Q: What is the target, and where does the binder sit?

A: It is a protein containing a DUF1810 domain. The site combines helices and loops and is rich in histidine and phenylalanine.

Q: The target sequence is MSTTSPSSPADTHNLSRFLHAQDHNSTYRRALSEIRAGRKRSHWMWFVFPQLAGLSPSPSPTARFFAIRSLAEAEAYLSHPVLGARLREISTAVLREGRQAGSVGGLMGGEVDVDKLRSCMTLFKRVVDGKEGKGVEEGDRIFEEVLGRWFGGEEDRRTGEVLAERGEGR

The starting binder, a 77-residue minibinder, is MSSSKSPEERLRDYETIDRIWREMFNAKDLTTREKIAKLKRLLKKTKNPMVREGIMVAIDLLEDQLEEEEEEEEEEQ

Backbone model:
């Protein structure tokens, strides 16, 4: 079943790649269920918790394909009625369920995916910060809250460095 | 992979990838293994680096699906 309308505006950022990956084989529902059960068990980080492009010098094809290329793309992702809602929903689940798993490392299944989570939360916190209160939606504080709860309030340094190097973000 | 492609060229590549993904993910008359085999054959014929990347990613996603299907079959027995 298609999740997009035939009359939708042009998808200039190719956000459809995230929708297709998340809808394929009910992967988003499975990801949410795994987090709510207290442990990530399958492979979905690259497209459920997307990260800014340029964090690694030699990204895998999958990492490169799902990398967010700009703050404009990140803003479009967060404003997307399906993708934004999903990101807020699963980030809320991460905030809640990490306590039950005993750590965010236990929840995510290791430090590699914890680092991906931190990078994603940093990117979208920067999107929200850039709004300076204008058009901030209910639940947009979740990215900062996850950073606060599981990362001591500290952003992913590499995400900030890449944004600054490209003259993006404030 | 060319990082110097224009935005219009990249959008066209994305549209090509999107069409390939829709065709494979929605092909109800093919098993997951058959979809993977078809994508591997398409990959051999494809020269555009961005489109090749999209095909490789589709193969990866279908391989994950195949693993899931095998686990479900074991549980149903």
């Amino acid at each position: 079943m298609s999740t997009t309308s035939p009359s939708s505006p042009a998808d200039t950022h190719n956000l459809s790649r995230f929708l297709h990956a998340q809808d394929h084989n009910s992967t988003y529902r499975r990801a949410l269920s795994e987090i709510r059960a207290g442990r990530k068990r399958s492979h979905w980080m690259w497209f459920v918790f997307p990260q800014l492009a340029g964090l690694s010098p030699s990204p895998s094809p999958t990492a490169r394909f799902f990398a967010i290329r700009s703050l404009a793309e990140a803003e479009a992702y967060l404003s997307h009625p399906v993708l934004g809602a999903r990101l807020r929903e699963i980030s809320t689940a991460v905030l809640r369920e990490g306590r039950q798993a005993g750590s965010v490392g236990g929840l995510m299944g290791g430090e590699v995916d914890v680092d991906k989570l931190r990078s994603c939360m940093t990117l979208f916190k920067r999107v929200v910060d850039g709004k300076e209160g204008k058009g901030v939606e209910e639940g947009d504080r979740i990215f900062e809250e996850v950073l606060g709860r599981w990362f001591g309030g500290e952003e992913d340094r590499r995400t900030g460095e890449v944004l600054a190097e490209r003259g993006e973000g404030r | 992979m060319s990082s110097s492609k224009s935005p219009e060229e990249r959008l066209r590549d994305y549209e090509t990838i999107d069409r390939i993904w829709r065709e494979m993910f929605n092909a109800k008359d093919l098993t997951t293994r058959e979809k993977i085999a078809k994508l591997k054959r398409l990959l051999k014929k494809t020269k555009n680096p961005m489109v090749r990347e999209g095909i490789m990613v589709a193969i990866d996603l279908l391989e994950d699906q195949l693993e899931e299907e095998e686990e479900e079959e074991e549980e149903e027995q």

What evidence is there?

A: All structures and outcomes here are computed from models of the interface, not measured. Each round is compared with the incumbent, the best design so far.

Q: The first round is Leu61Pro. In the binder's third helix, Leu61 rests against the target's Ala21 and Phe47. Is binding predicted to be tighter or looser?

A: Far looser, and the model cannot place the binder reliably. Proline lacks a backbone amide hydrogen and probably disrupts this contact helix.

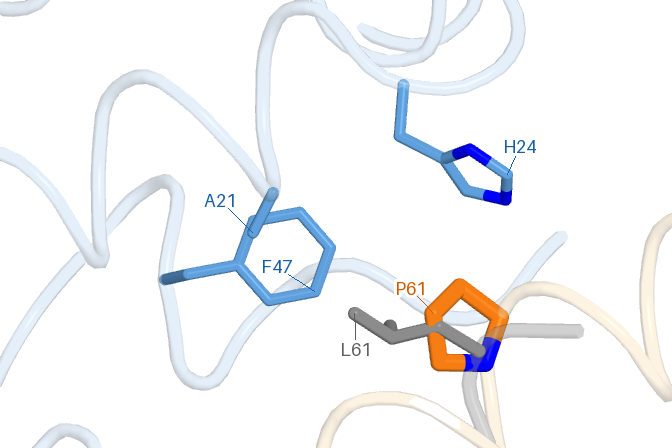
Leu61Pro laid onto the earlier pose, with the old side chain gray, the new one orange, and target Ala21, His24 and Phe47 blue. Only one of the repeated predictions is pictured each time, with dashes for its possible hydrogen bonds; the text follows the consensus of the predictions, so the two can differ.

Q: Suppose that leucine becomes isoleucine, Leu61Ile. Would this be a poorer binder?

A: No, it is predicted to be a better one, and becomes the incumbent. Ile61 meets the target's Phe66 instead of Ala21 and Phe47. It remains hydrophobic, and its branched shape may fit this aromatic patch better.

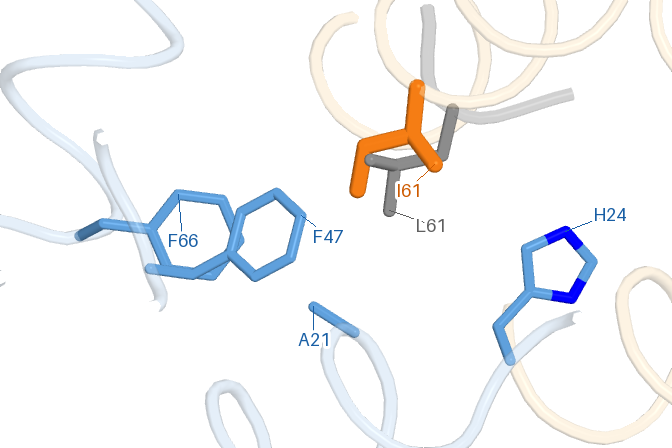
Leu61Ile with target Ala21, His24, Phe47 and Phe66.

Q: One turn away, binder Val57 touches the target's Thr62, Phe65 and Phe66. Is Val57Ala worth synthesizing for tighter binding?

A: Likely so: predicted binding improves, and the edit is kept. Ala57 retains Thr62 and Phe65 but gives up Phe66, while binder Ile61 gains the target's Ala21 and Phe47. The smaller, helix-friendly residue may let the helix settle more snugly.

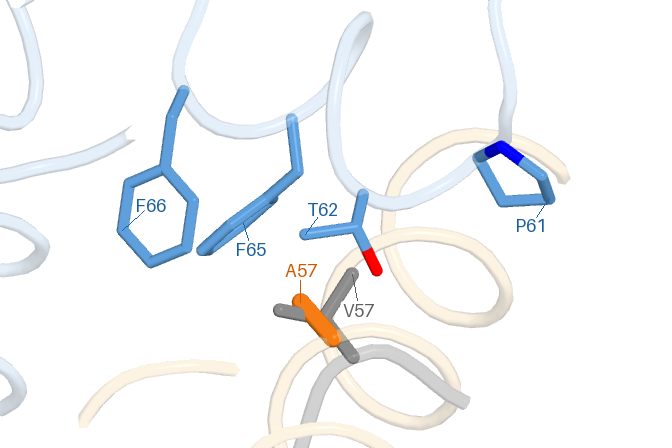
Val57Ala with target Pro61, Thr62, Phe65 and Phe66.

Q: Tyr14, in the binder's first helix, lies against the target's loop residues His13 and Asn14. Does Tyr14Arg give better affinity?

A: No, predicted affinity is poorer. Arg14 still touches target Asn14 and hydrogen-bonds to the backbone of Thr12, but it comes close to target Arg69. Repulsion between the positive charges is a plausible cause.

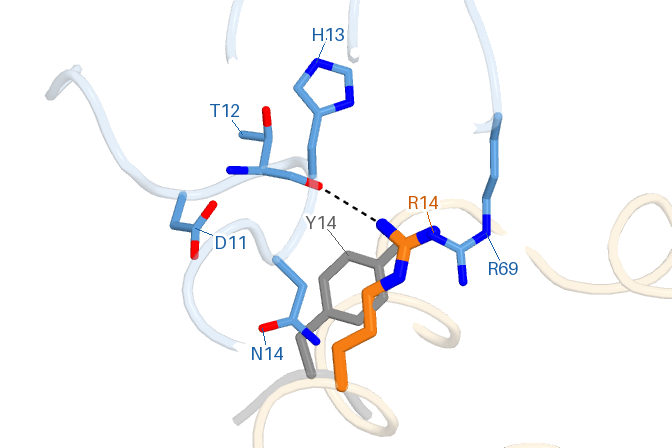
Tyr14Arg with target Thr12, His13, Asn14 and Arg69.

Q: Glu53, in the binder's third helix, touches the target's Phe65 and forms a salt bridge with its Arg64. Is Glu53Leu likely to be harmful?

A: No, it is predicted to be neutral, so the incumbent stays. Leu53 lies against target Pro61, Arg64 and Phe65. Nonpolar contact may make up for the lost salt bridge.

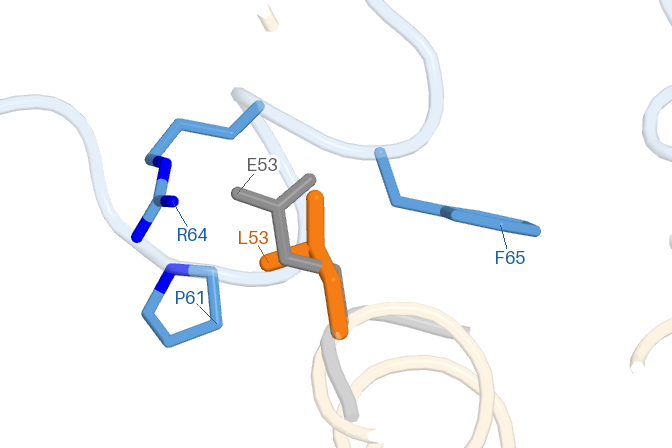
Glu53Leu with target Pro61, Arg64 and Phe65.

Q: Next is Tyr14Asn/Asp64Asn. Binder Tyr14 touches target His13 and Asn14, and Asp64, in the third helix, hydrogen-bonds to target His43. Tighter or looser?

A: Neither; modelled binding is about the same, and the pair is not kept. The binder's new Asn14 hydrogen-bonds to the target's Asn14, while binder Asn64 touches His43 without the hydrogen bond. Both edits may be mild, or they may cancel.

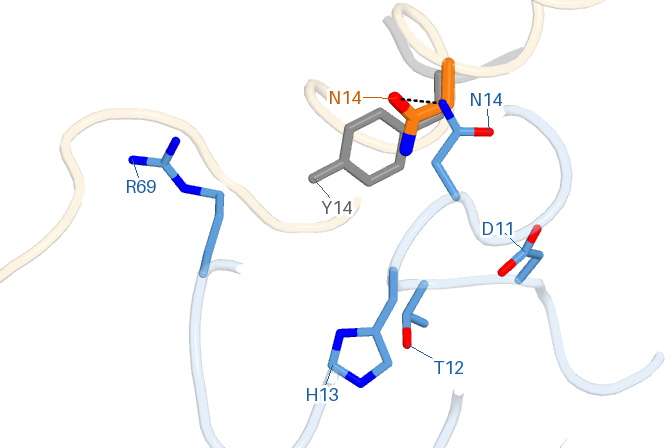
Tyr14Asn with target Thr12, His13, Asn14 and Arg69.

Q: Suppose the same tyrosine loses its hydroxyl, Tyr14Phe. Would the binder be poorer?

A: No, it is expected to be about as good, leaving the incumbent in place. Phe14 covers target Thr12, His13 and Asn14, so the hydroxyl seems dispensable.

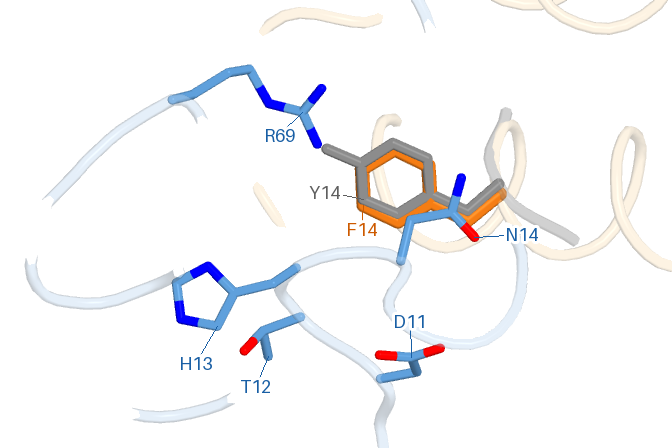
Tyr14Phe with target Thr12, His13, Asn14 and Arg69.

Q: Lys35, in the binder's second helix, makes no lasting contact with the target. Is Lys35Arg worth making?

A: Probably not; predicted binding is unchanged. Arg35 keeps the charge and only grazes target His24, apparently too peripheral to matter.

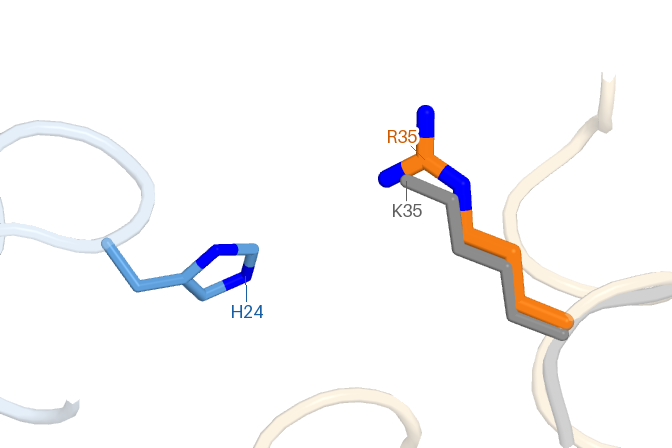
Lys35Arg with target His24.

Q: Now Tyr14Leu/Leu62Asp. Binder Tyr14 sits on target His13 and Asn14, and Leu62, in the third helix, just brushes target His24. Does affinity improve?

A: No, predicted affinity is far poorer. Leu14 touches only target Asn14. Asp62 hydrogen-bonds to target His24, but binder Gln65 loses its own bond to that histidine, and binder Ile61 loses target Ala21. A charge replacing leucine may unsettle the helix packing, though neither edit can be blamed alone.

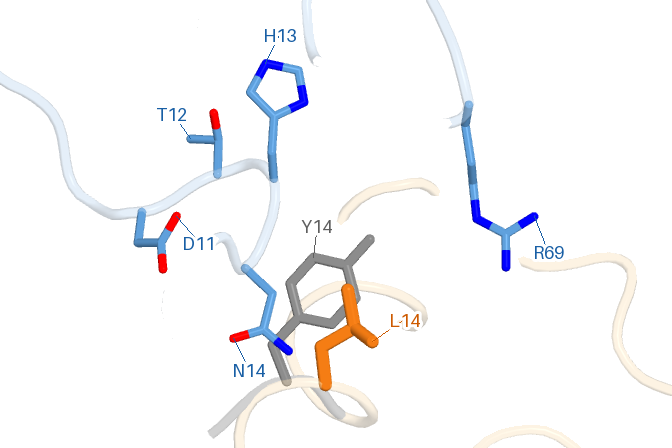
Tyr14Leu with target Thr12, His13, Asn14 and Arg69.

Q: Consider Trp21Leu/Asp64Asn. Trp21, in the binder's first helix, spans target His20, Ala21, Phe65 and Phe66, and binder Asp64 hydrogen-bonds to target His43. Is the pair likely to be harmful?

A: No, it is predicted to be beneficial, and both edits join the incumbent. Leu21 meets target Arg17, His20 and Phe65, and Asn64 touches His43 without a hydrogen bond. Binder Asp18 gains a hydrogen bond to target Ser16, and binder Tyr14 reaches Thr12, though Ile61 leaves target Ala21. Less bulk may seat the first helix better, but neither edit appears alone, so the credit belongs to the pair.

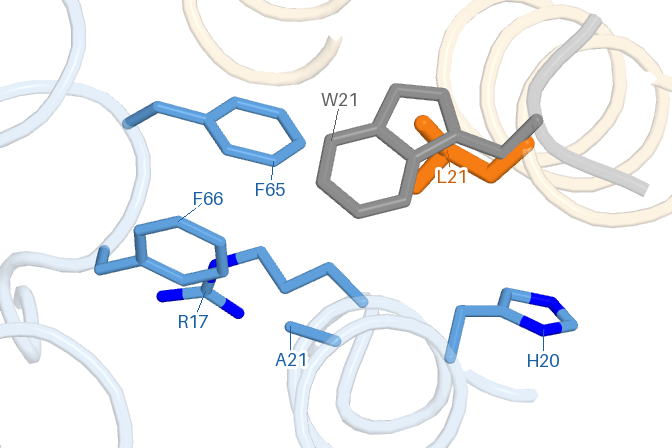
Trp21Leu with target Arg17, His20, Ala21, Phe65 and Phe66.

Q: The binder's neighbouring Arg22 leans on target His20. Does Arg22Lys bind more tightly or more loosely?

A: Neither, by prediction, so arginine stays. Lysine makes the same contact, and either long, positive side chain seems to serve.

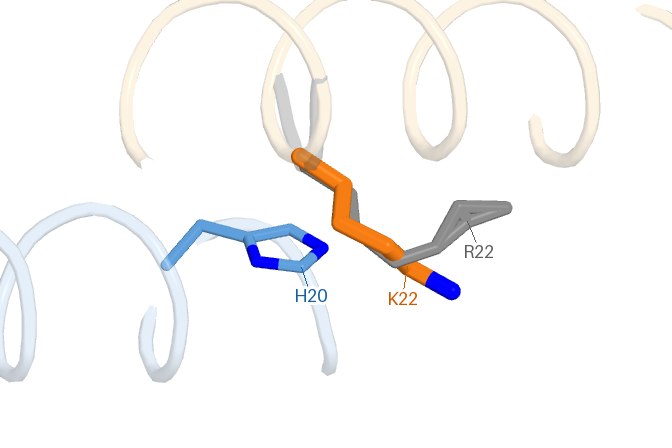
Arg22Lys with target His20.

Q: Asp60, in the binder's third helix, hydrogen-bonds to target Thr62. Would Asp60Glu make a poorer binder?

A: No, about as good in the model, and it is not adopted. The longer acid keeps the hydrogen bond, which probably explains the tie. Binder Glu68 gains contacts with target Ser42 and the His43 backbone, to no evident benefit.

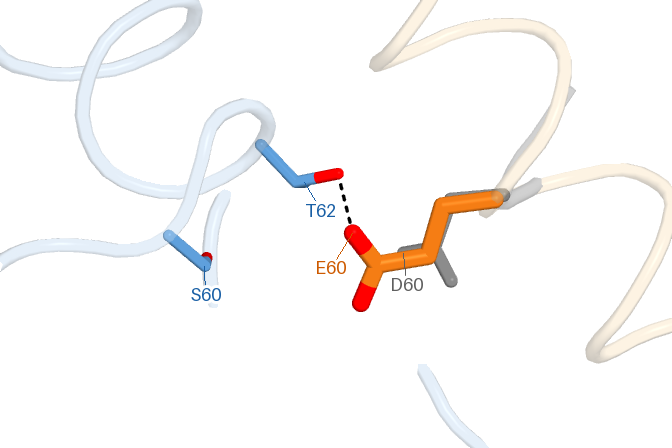
Asp60Glu with target Ser60 and Thr62.

Q: Binder Glu53 now touches target Pro61 and Phe65 and pairs with Arg64, while Asp60 bonds to target Thr62. Is Glu53Leu/Asp60Glu worth synthesizing?

A: Probably not; computed binding looks unchanged. Leu53 keeps the same neighbours without the salt bridge, and Glu60 holds Thr62. Largely preserved contacts may account for this.

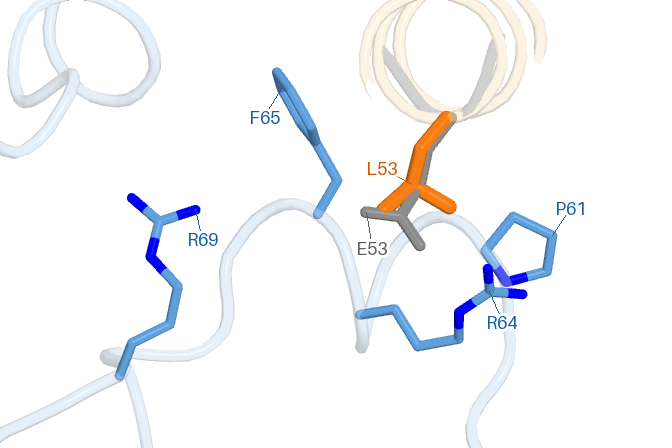
Glu53Leu with target Pro61, Arg64, Phe65 and Arg69.

Q: Does Glu53Leu alone, replacing that salt-bridging glutamate in the present incumbent, give better affinity?

A: No, predicted affinity is about equal. Leucine again lies against target Pro61, Arg64 and Phe65, suggesting that covering this patch can stand in for pairing charges.

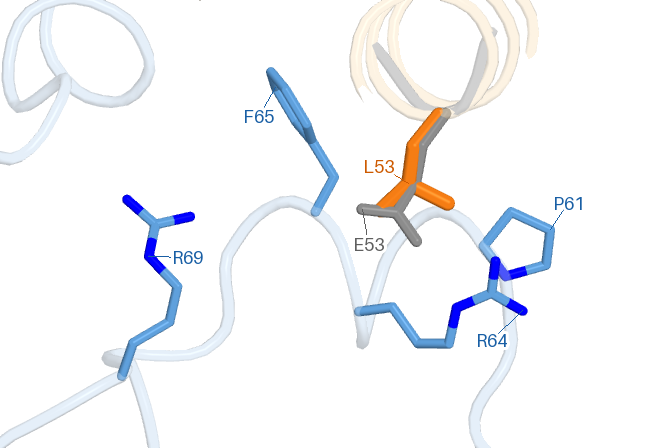
Glu53Leu with target Pro61, Arg64, Phe65 and Arg69.

Q: In this incumbent, binder Tyr14 covers target Thr12, His13 and Asn14. Is Tyr14Phe likely to be harmful here?

A: No, it is predicted to be neutral, and tyrosine stays. The ring keeps the same contacts, so the hydroxyl again seems unimportant. Binder Glu68 adds a hydrogen bond to the target's His43 backbone without changing the outcome.

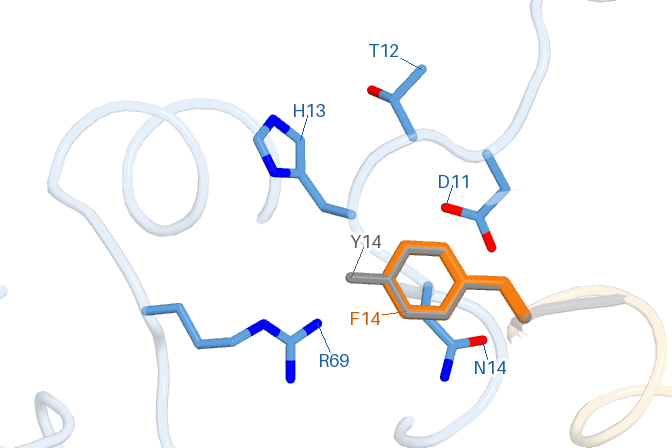
Tyr14Phe with target Thr12, His13, Asn14 and Arg69.

Q: Which design is best overall?

A: The one carrying Trp21Leu/Val57Ala/Leu61Ile/Asp64Asn. It is predicted to bind far better than the start, with a confidently modelled interface.

Its sequence is MSSSKSPEERLRDYETIDRILREMFNAKDLTTREKIAKLKRLLKKTKNPMVREGIMAAIDILENQLEEEEEEEEEEQ

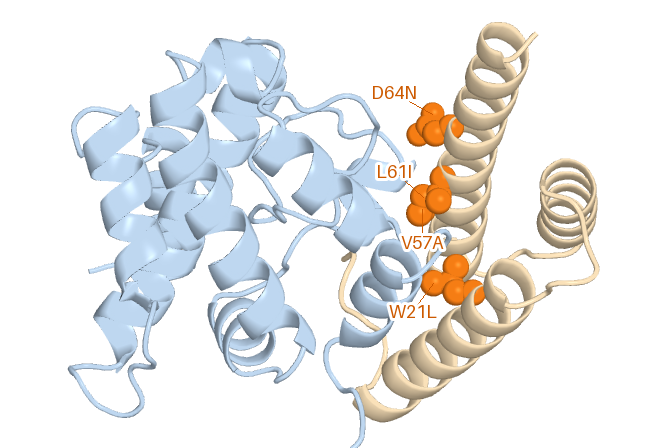
The final complex, with the target pale blue, the binder pale orange and the changed side chains as orange spheres.

Q: What does this target want from a binder?

A: The predictions favor modestly sized hydrophobic side chains on the binder's first and third helices: Ile61 against target Phe47 and Phe66, a small Ala57 against Thr62 and Phe65, and Leu21 against Arg17, His20 and Phe65, supported only together with Asn64 at target His43.

Polar contacts surround this core. Either acid at binder position 60 bonds to target Thr62. Binder Asp18 bonds to Ser16 and His20, Gln65 bonds to His24, and Glu68 pairs with Arg30, though these three are never edited. Binder position 14 accepts either tyrosine or phenylalanine, 53 glutamate or leucine, and 22 arginine or lysine.

The predictions disfavor proline at binder position 61, arginine at 14 near the target's Arg69, and the combination of leucine at 14 with aspartate at 62.